Scientist: The site on bacterial 2-amino-4-hydroxy-6-hydroxymethyldihydropteridine pyrophosphokinase mixes nonpolar patches with charged side chains and exposed backbone. How does a binder cover the greasy parts without stranding polar groups away from water?

The target sequence is: MCWALKNRLEQNTTTRNPPLALIAIGANIGNPVATVLRAVERLVDLSAGPILRSSLWRTTPVDCPPGTPPFVNAAAAILPLPDETPESLLQKLLAIENEFGRTRTGHNAPRTLDLDLIAFGTETRQSADLTLPHPRAHARRFVLQPLAEIVPAFLLPGHNATIAELLATLPEGERIERLQIAPAFAIAARIVQRK

The starting minibinder, 85 residues long, is: MKLTPENVAKMSDEELREASIKVIEGFEPENEEDHKALKTLFAELGKRDPKRAFLLAQYDGKPPSEFAAEFMKIYAELLKKLEKQ

A model of the two together, with the target as the first chain:
Amino acid sequence: MCWALKNRLEQNTTTRNPPLALIAIGANIGNPVATVLRAVERLVDLSAGPILRSSLWRTTPVDCPPGTPPFVNAAAAILPLPDETPESLLQKLLAIENEFGRTRTGHNAPRTLDLDLIAFGTETRQSADLTLPHPRAHARRFVLQPLAEIVPAFLLPGHNATIAELLATLPEGERIERLQIAPAFAIAARIVQRK
Amino acid sequence: MKLTPENVAKMSDEELREASIKVIEGFEPENEEDHKALKTLFAELGKRDPKRAFLLAQYDGKPPSEFAAEFMKIYAELLKKLEKQ
């Protein structure tokens, strides 16, 4: 039975799954790789279970002033707590951003960390404080590329398209490069596995 | 502080998490003490928090898609537990 047929049958006859929240992560100041890795670690605290994270991607800012440092981007899928709402999760993400912005240079520095709520299950919002799904995610390779690594089949509400389908429609031109974090990454994984 | 299994076992959850992040941020592959520190901290993390053990395994050099199937199994099991509330 092919995946597409099974999904249609389930949508016609079964209840929808509980929400999976998709979060985009970005940093470009100081050590952006370390910043993104720290942010991913903090996102574990927001999840009812394990989280799934993308590779880290280096992206070149296209519409930014000359001299803007390259970004490191990633994405995560988390399992919201039972009573979590998009609004309460957004508040938690903003609190994490503030923690990262409270470094020795945080109150006057450009923001150290960006956390964007991209989707929360099938939920939509159109308020002054929250637009959901994120209003520009469908057009951003630095959001869609990392998400496609972890949740390519996720239907982005309001777009009638999966993450993978949206990524395939993007015009070429954005420079994006997967980063290798092999040395520490490989060692850390082996230590955990040897249990 | 010296990162021995005994000292690490005494750390609070917050202390253990902060120490693990700091070692990851400063990790040098040629430094034997960094290897020992990671091994000791991650052993304790895995005992206390399976969510973090799963995250740390994802830094294995394998593509993220290879972890997606296991994640979806865990998600489905958690979903069944939540539906019983």

Colleague: We can compare substitutions with the baseline, the best design so far. All structures here, and all verdicts on whether binding rises, falls or holds, are computed rather than measured.

Scientist: What does K51I do, in the binder's fourth helix?

Colleague: The modelled interaction gets much weaker. Lys51 lies against the target's Val44 and Gly49 and hydrogen-bonds to the backbone of Ser47. The variant has no reliable placement, perhaps because isoleucine lacks lysine's reach and donor group.

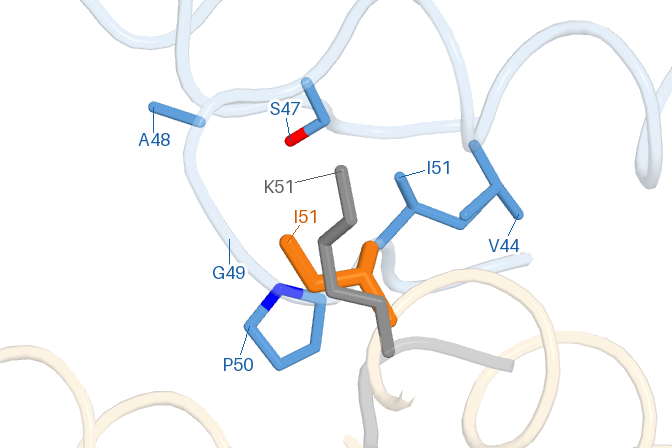
K51I is shown near target Val44, Ser47 and Gly49, with the old side chain gray, the new one orange and target residues blue. Here and below, any dashes link polar atoms that lie close in one sampled model; the text counts only contacts that most of the models share.

Scientist: And I21L+D60M, in helix 2 and a loop?

Colleague: That pair is predicted to improve binding and becomes the baseline. Ile21 only grazed target Arg38, and neither Asp60 nor the new residues hold a steady contact. The binder shifts, bringing its Leu55 against target Glu41. That may help, but neither substitution can take the credit alone.

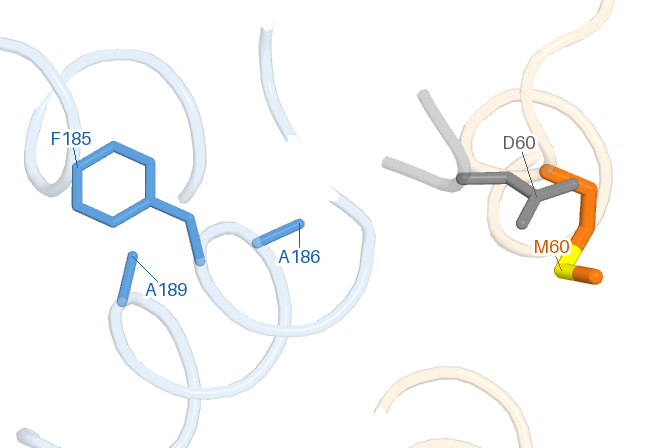
D60M is shown with target Phe185, Ala186 and Ala189.

Scientist: What about F54V in helix 4?

Colleague: It is far inferior by the score. Phe54 rests on target Pro50, whereas valine meets Leu52 in a shifted pose. Binder Leu55 leaves target Glu41 and Val44, and binder Gln58 loses its hydrogen bond to target Ile51. Despite new contacts elsewhere, the ring seems to matter for seating this helix.

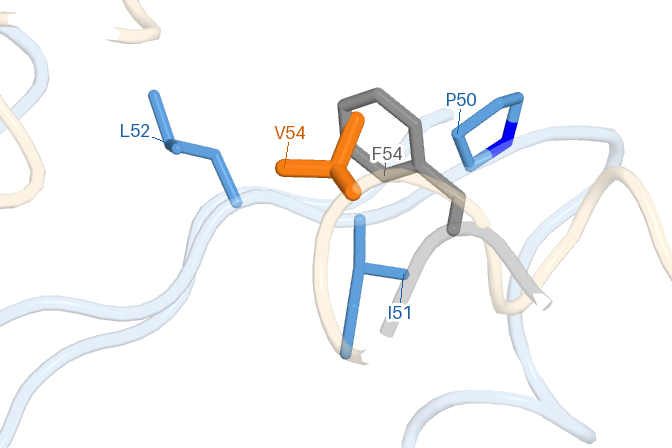
F54V appears beside target Pro50, Ile51 and Leu52.

Scientist: How does K51F fare?

Colleague: It is computed to be strongly unfavorable. No dependable pose replaces lysine's contacts with target Val44, Ser47 and Gly49. Like isoleucine, phenylalanine has no side-chain donor, suggesting that nonpolar bulk is not enough here.

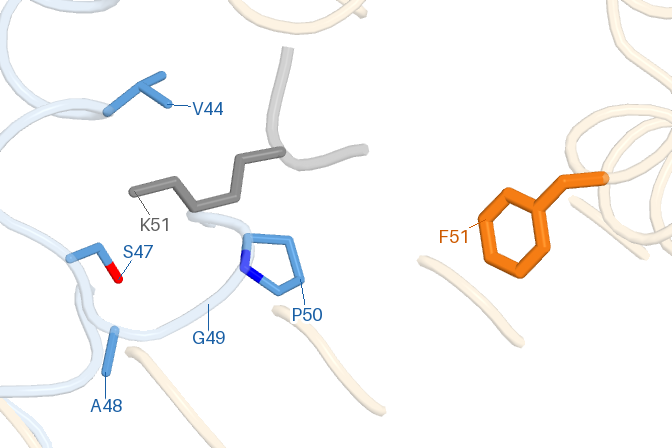
K51F is drawn with target Val44, Ser47 and Gly49.

Scientist: The next step is E25A+F67I, in helices 2 and 5. What happens?

Colleague: The modelled interaction gets weaker. Glu25 has no steady partner in this baseline, and alanine merely brushes the target around Phe185. Ile67 sits more firmly on target Leu52 than phenylalanine did, and the pose shifts. These contacts don't explain the decline.

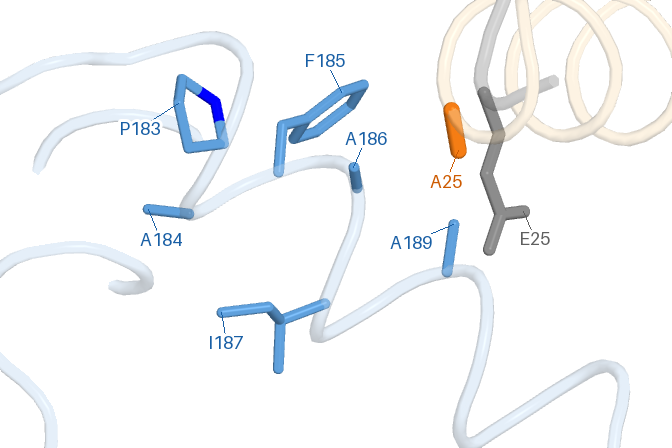
E25A is shown near target Phe185, Ala186 and Ala189.

Scientist: And R52Y, in helix 4?

Colleague: Predicted binding is about unchanged, so the baseline stays. Arg52 forms salt bridges with target Glu41 and Asp45, bonds to the Glu41 backbone and touches Val44. Tyrosine keeps only Val44. The binder moves, however, and gains elsewhere, including its Ile24 against target Ala34 and Arg38, may offset the losses.

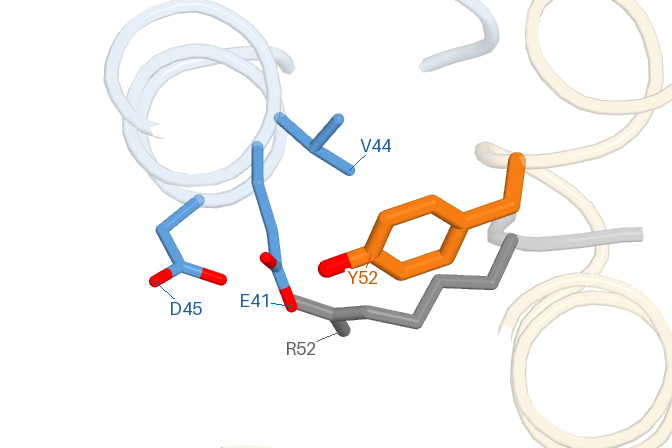
R52Y appears with target Glu41, Val44 and Asp45.

Scientist: What comes of R52K+F71W?

Colleague: Together they are predicted to impair binding severely, leaving no trustworthy pose. Phe71, in helix 5, sits among target Leu20, Pro50, Ile51 and Leu52. Tryptophan may crowd that patch, or lysine may fit Arg52's acidic partners poorly. The effects can't be separated.

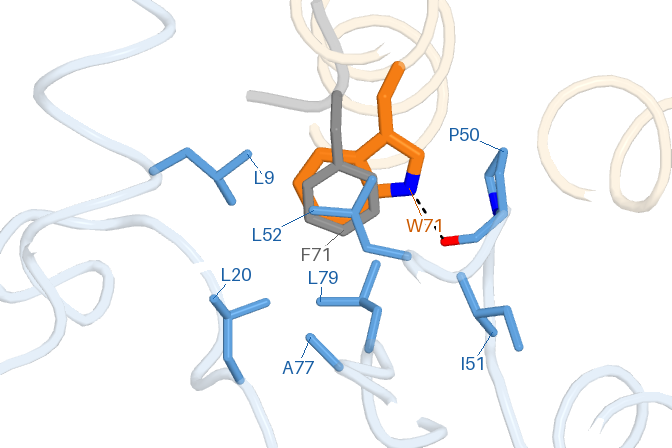
F71W is shown with target Leu20, Pro50, Ile51 and Leu52.

Scientist: What does Q58Y do in helix 4?

Colleague: By the score it is far inferior. Gln58 hydrogen-bonds to the backbone of target Ile51 and Arg53, while the variant can't be placed with confidence. A compact amide can donate and accept bonds along a backbone, a geometry that tyrosine probably can't match.

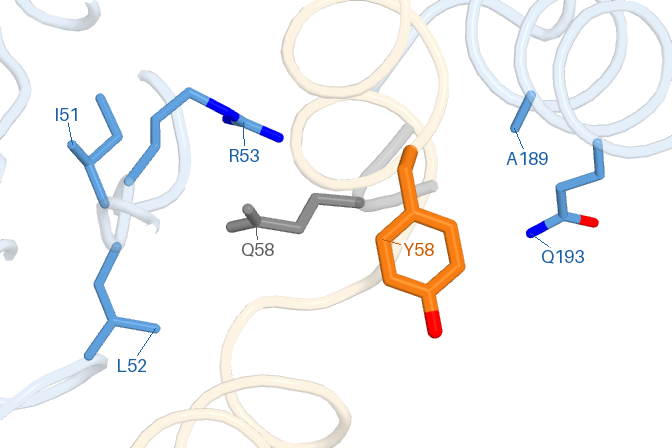
Q58Y is drawn beside target Ile51, Leu52 and Arg53.

Scientist: And F67M?

Colleague: It is computed to be favorable and joins the baseline. Both side chains only skim target Leu52, while binder Phe27 gains a contact with target Ala182. Flexible methionine might let the binder settle differently, but the local contacts offer no clear reason.

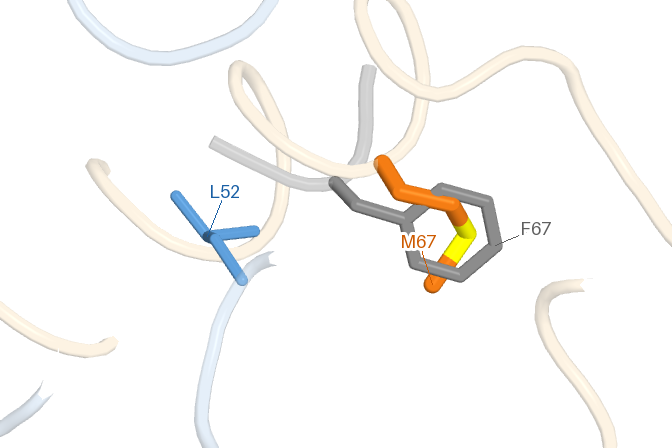
F67M appears next to target Leu52.

Scientist: How about L55K in helix 4?

Colleague: The modelled interaction becomes far weaker. Leu55 nestles among target Val40, Glu41, Val44, Ile51 and Arg53, and lysine yields no reliable pose. Burying a charge in that largely hydrocarbon setting is probably costly, even with a glutamate nearby.

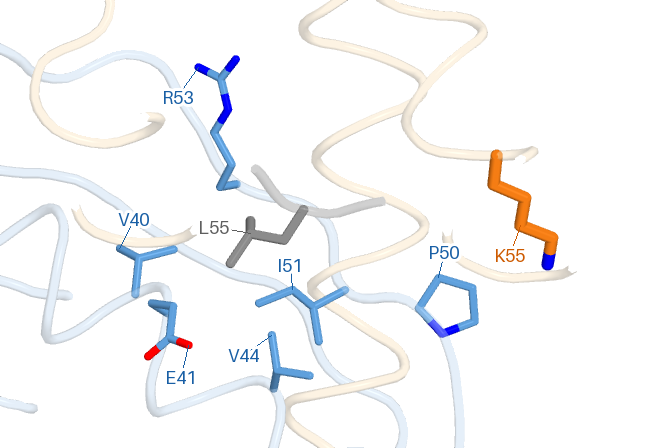
L55K is shown among target Val40, Glu41, Val44, Ile51 and Arg53.

Scientist: What follows from S65Q+A68T, both in helix 5?

Colleague: They are predicted to impair binding. Position 65 grazes target Glu149 either way, while position 68 trades target Leu52 for Ile150. Distant contacts also go, including binder Arg17's salt bridge to target Asp45. The added bulk of either substitution might nudge the interface.

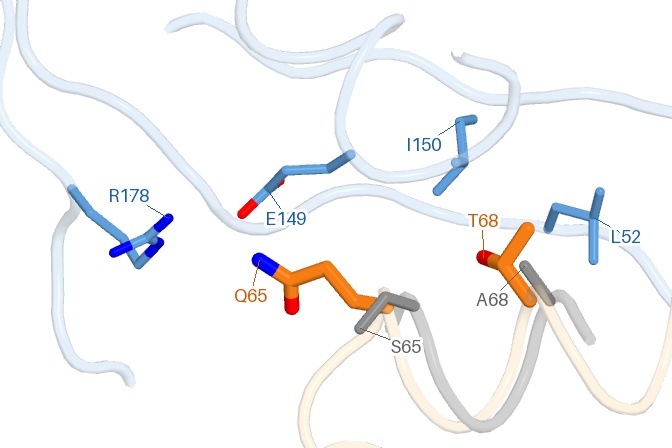
S65Q+A68T is drawn with target Leu52, Glu149 and Ile150.

Scientist: And R52W?

Colleague: That is computed to be highly unfavorable. Arginine's contacts with target Glu41, Val44 and Asp45 give way to an uncertain placement. Since tyrosine was tolerated without the salt bridges, lost charge alone can't explain this. The larger indole may be harder to accommodate.

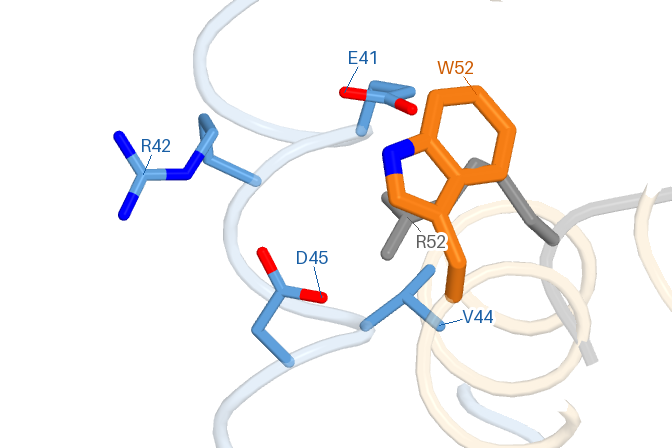
R52W appears near target Glu41, Val44 and Asp45.

Scientist: What does L21S do?

Colleague: It makes the modelled interaction much weaker. In the current baseline, Leu21 lies against target Arg38 and Glu41, whereas serine just brushes Ile191 in a shifted pose. Salt bridges vanish from binder Arg17 to target Glu41 and Asp45, and from binder Glu18 to target Arg38. Leucine plausibly holds helix 2 where those charges can pair.

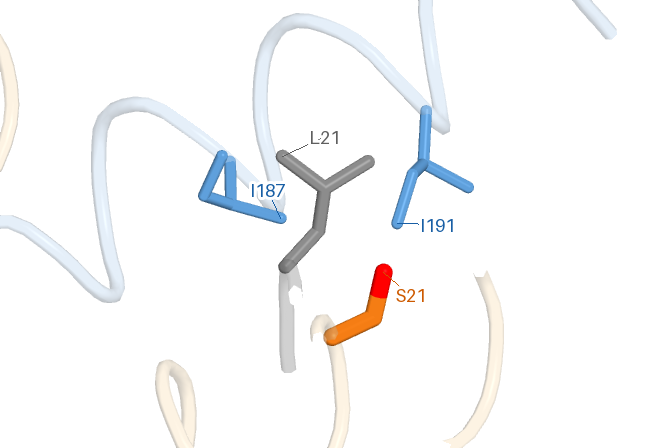
L21S is shown with target Ile187 and Ile191.

Scientist: How does L55Y compare?

Colleague: It comes out far inferior by the score. Tyrosine keeps leucine's target partners except Arg53. Binder Phe71 gains target Ala77, while binder Phe27 loses target Ala182. Such modest changes don't account for so large a drop, though a bulky ring with a hydroxyl may fit poorly.

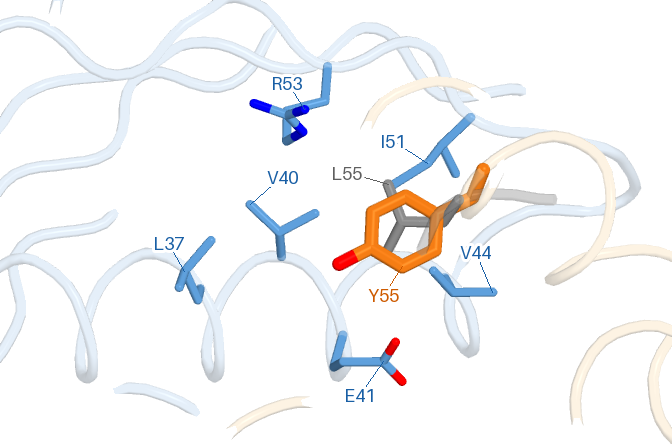
L55Y is drawn among target Val40, Glu41, Val44, Ile51 and Arg53.

Scientist: And the step P29K+P64E?

Colleague: It is predicted to impair binding greatly. Loop residue Pro29 touches target Ile187, and Pro64 in helix 5 touches target Ser54. Neither replacement keeps a steady contact, and the binder shifts. Either proline may supply useful rigidity as well as packing.

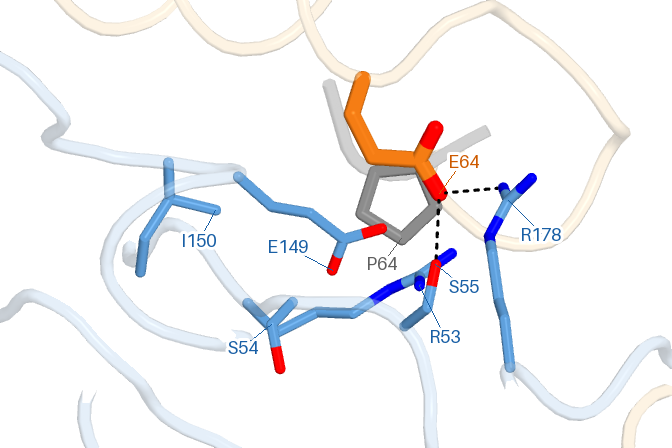
P64E appears with target Ser54, Glu149 and Arg178.

Scientist: What about F71R?

Colleague: The modelled interaction weakens sharply, with no dependable pose. Phe71 now lies among target Leu20, Pro50, Leu52 and Leu79, a nonpolar patch that likely offers arginine's charge nothing in exchange for shedding water.

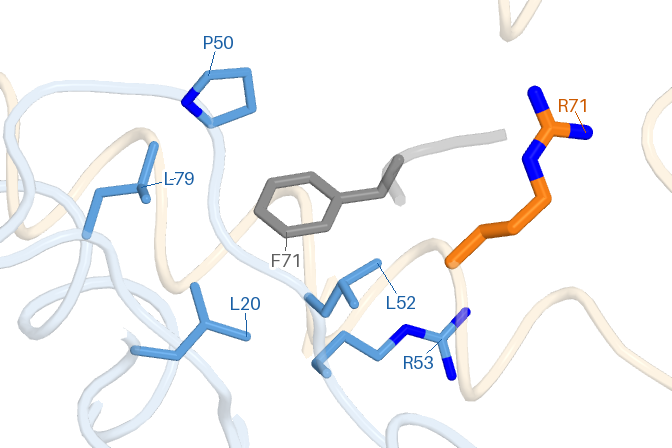
F71R is shown with target Leu20, Pro50, Leu52 and Leu79.

Scientist: And M60W+F71D?

Colleague: The pair is computed to be very unfavorable. Met60 rests on target Pro183 and Phe71 on its leucine-rich patch, but the variant has no convincing placement. Aspartate plausibly pays a burial penalty as arginine would, though tryptophan may contribute too.

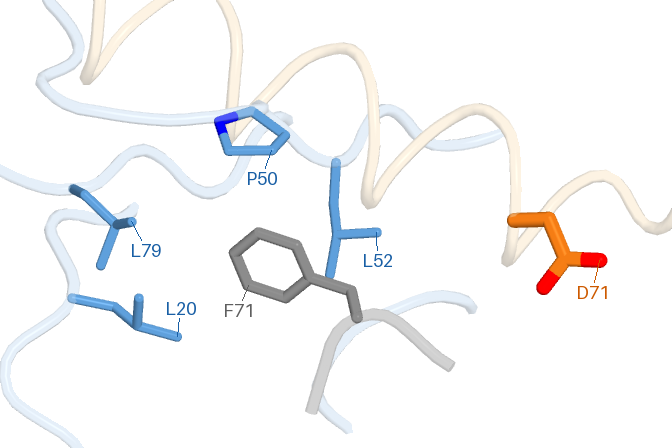
F71D is drawn beside target Leu20, Pro50, Leu52 and Leu79.

Scientist: What happens with H35A, in helix 3?

Colleague: It is superior by the score and is carried forward. His35 had no steady target contact, whereas alanine sits against target Ala188. As the pose shifts, binder Val23 meets target Phe185 and binder Ile24 meets target Leu37, although binder Phe27 and Leu55 give up some contacts. The small methyl group may allow a closer approach.

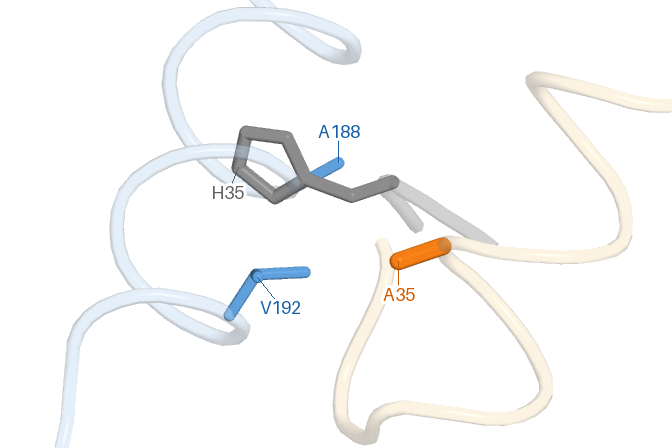
H35A appears near target Ala188 and Val192.

Scientist: Which design is best overall?

Colleague: The one carrying I21L+H35A+D60M+F67M. It is far superior to the start by the score, and its interface is predicted with confidence.

Its sequence is: MKLTPENVAKMSDEELREASLKVIEGFEPENEEDAKALKTLFAELGKRDPKRAFLLAQYMGKPPSEMAAEFMKIYAELLKKLEKQ

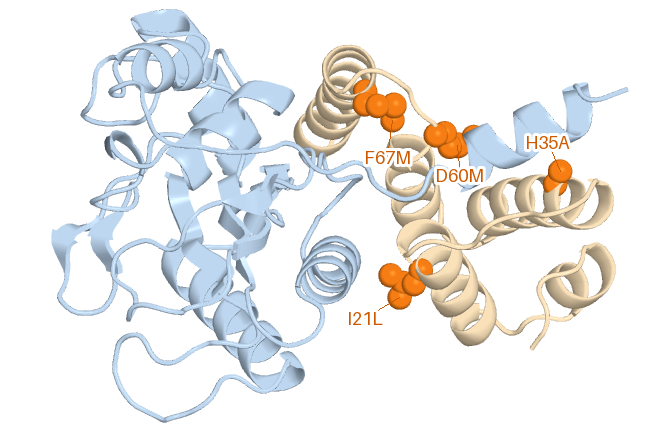
The whole final complex shows the target in pale blue and the binder in pale orange, with side chains that differ from the start as orange spheres.

Scientist: So what does this target want from a binder?

Colleague: The predictions favor well-fitted nonpolar side chains on helices 4 and 5: Phe54 on target Pro50, Leu55 beside target Val44, and Phe71 in the patch around target Leu20 and Leu52. Alongside them, they favor polar groups that reach the target's backbone, Lys51 to target Ser47 and Gln58 to target Ile51 and Arg53.

Facing the target's charged helix, they favor leucine at binder position 21, which appears to support the salt bridges of binder Arg17 and Glu18. Binder Arg52 pairs with target Glu41 and Asp45, though tyrosine does about as well. Alanine suits position 35, opposite target Ala188. Methionine is favored at 67 for unclear reasons, and at 60 only as part of a pair.

They argue against charge at binder positions 55 and 71, nonpolar replacements at 51, tyrosine at 55 or 58, tryptophan at 52, small side chains at 21 or 54, and replacing Pro29 and Pro64 together with charged residues.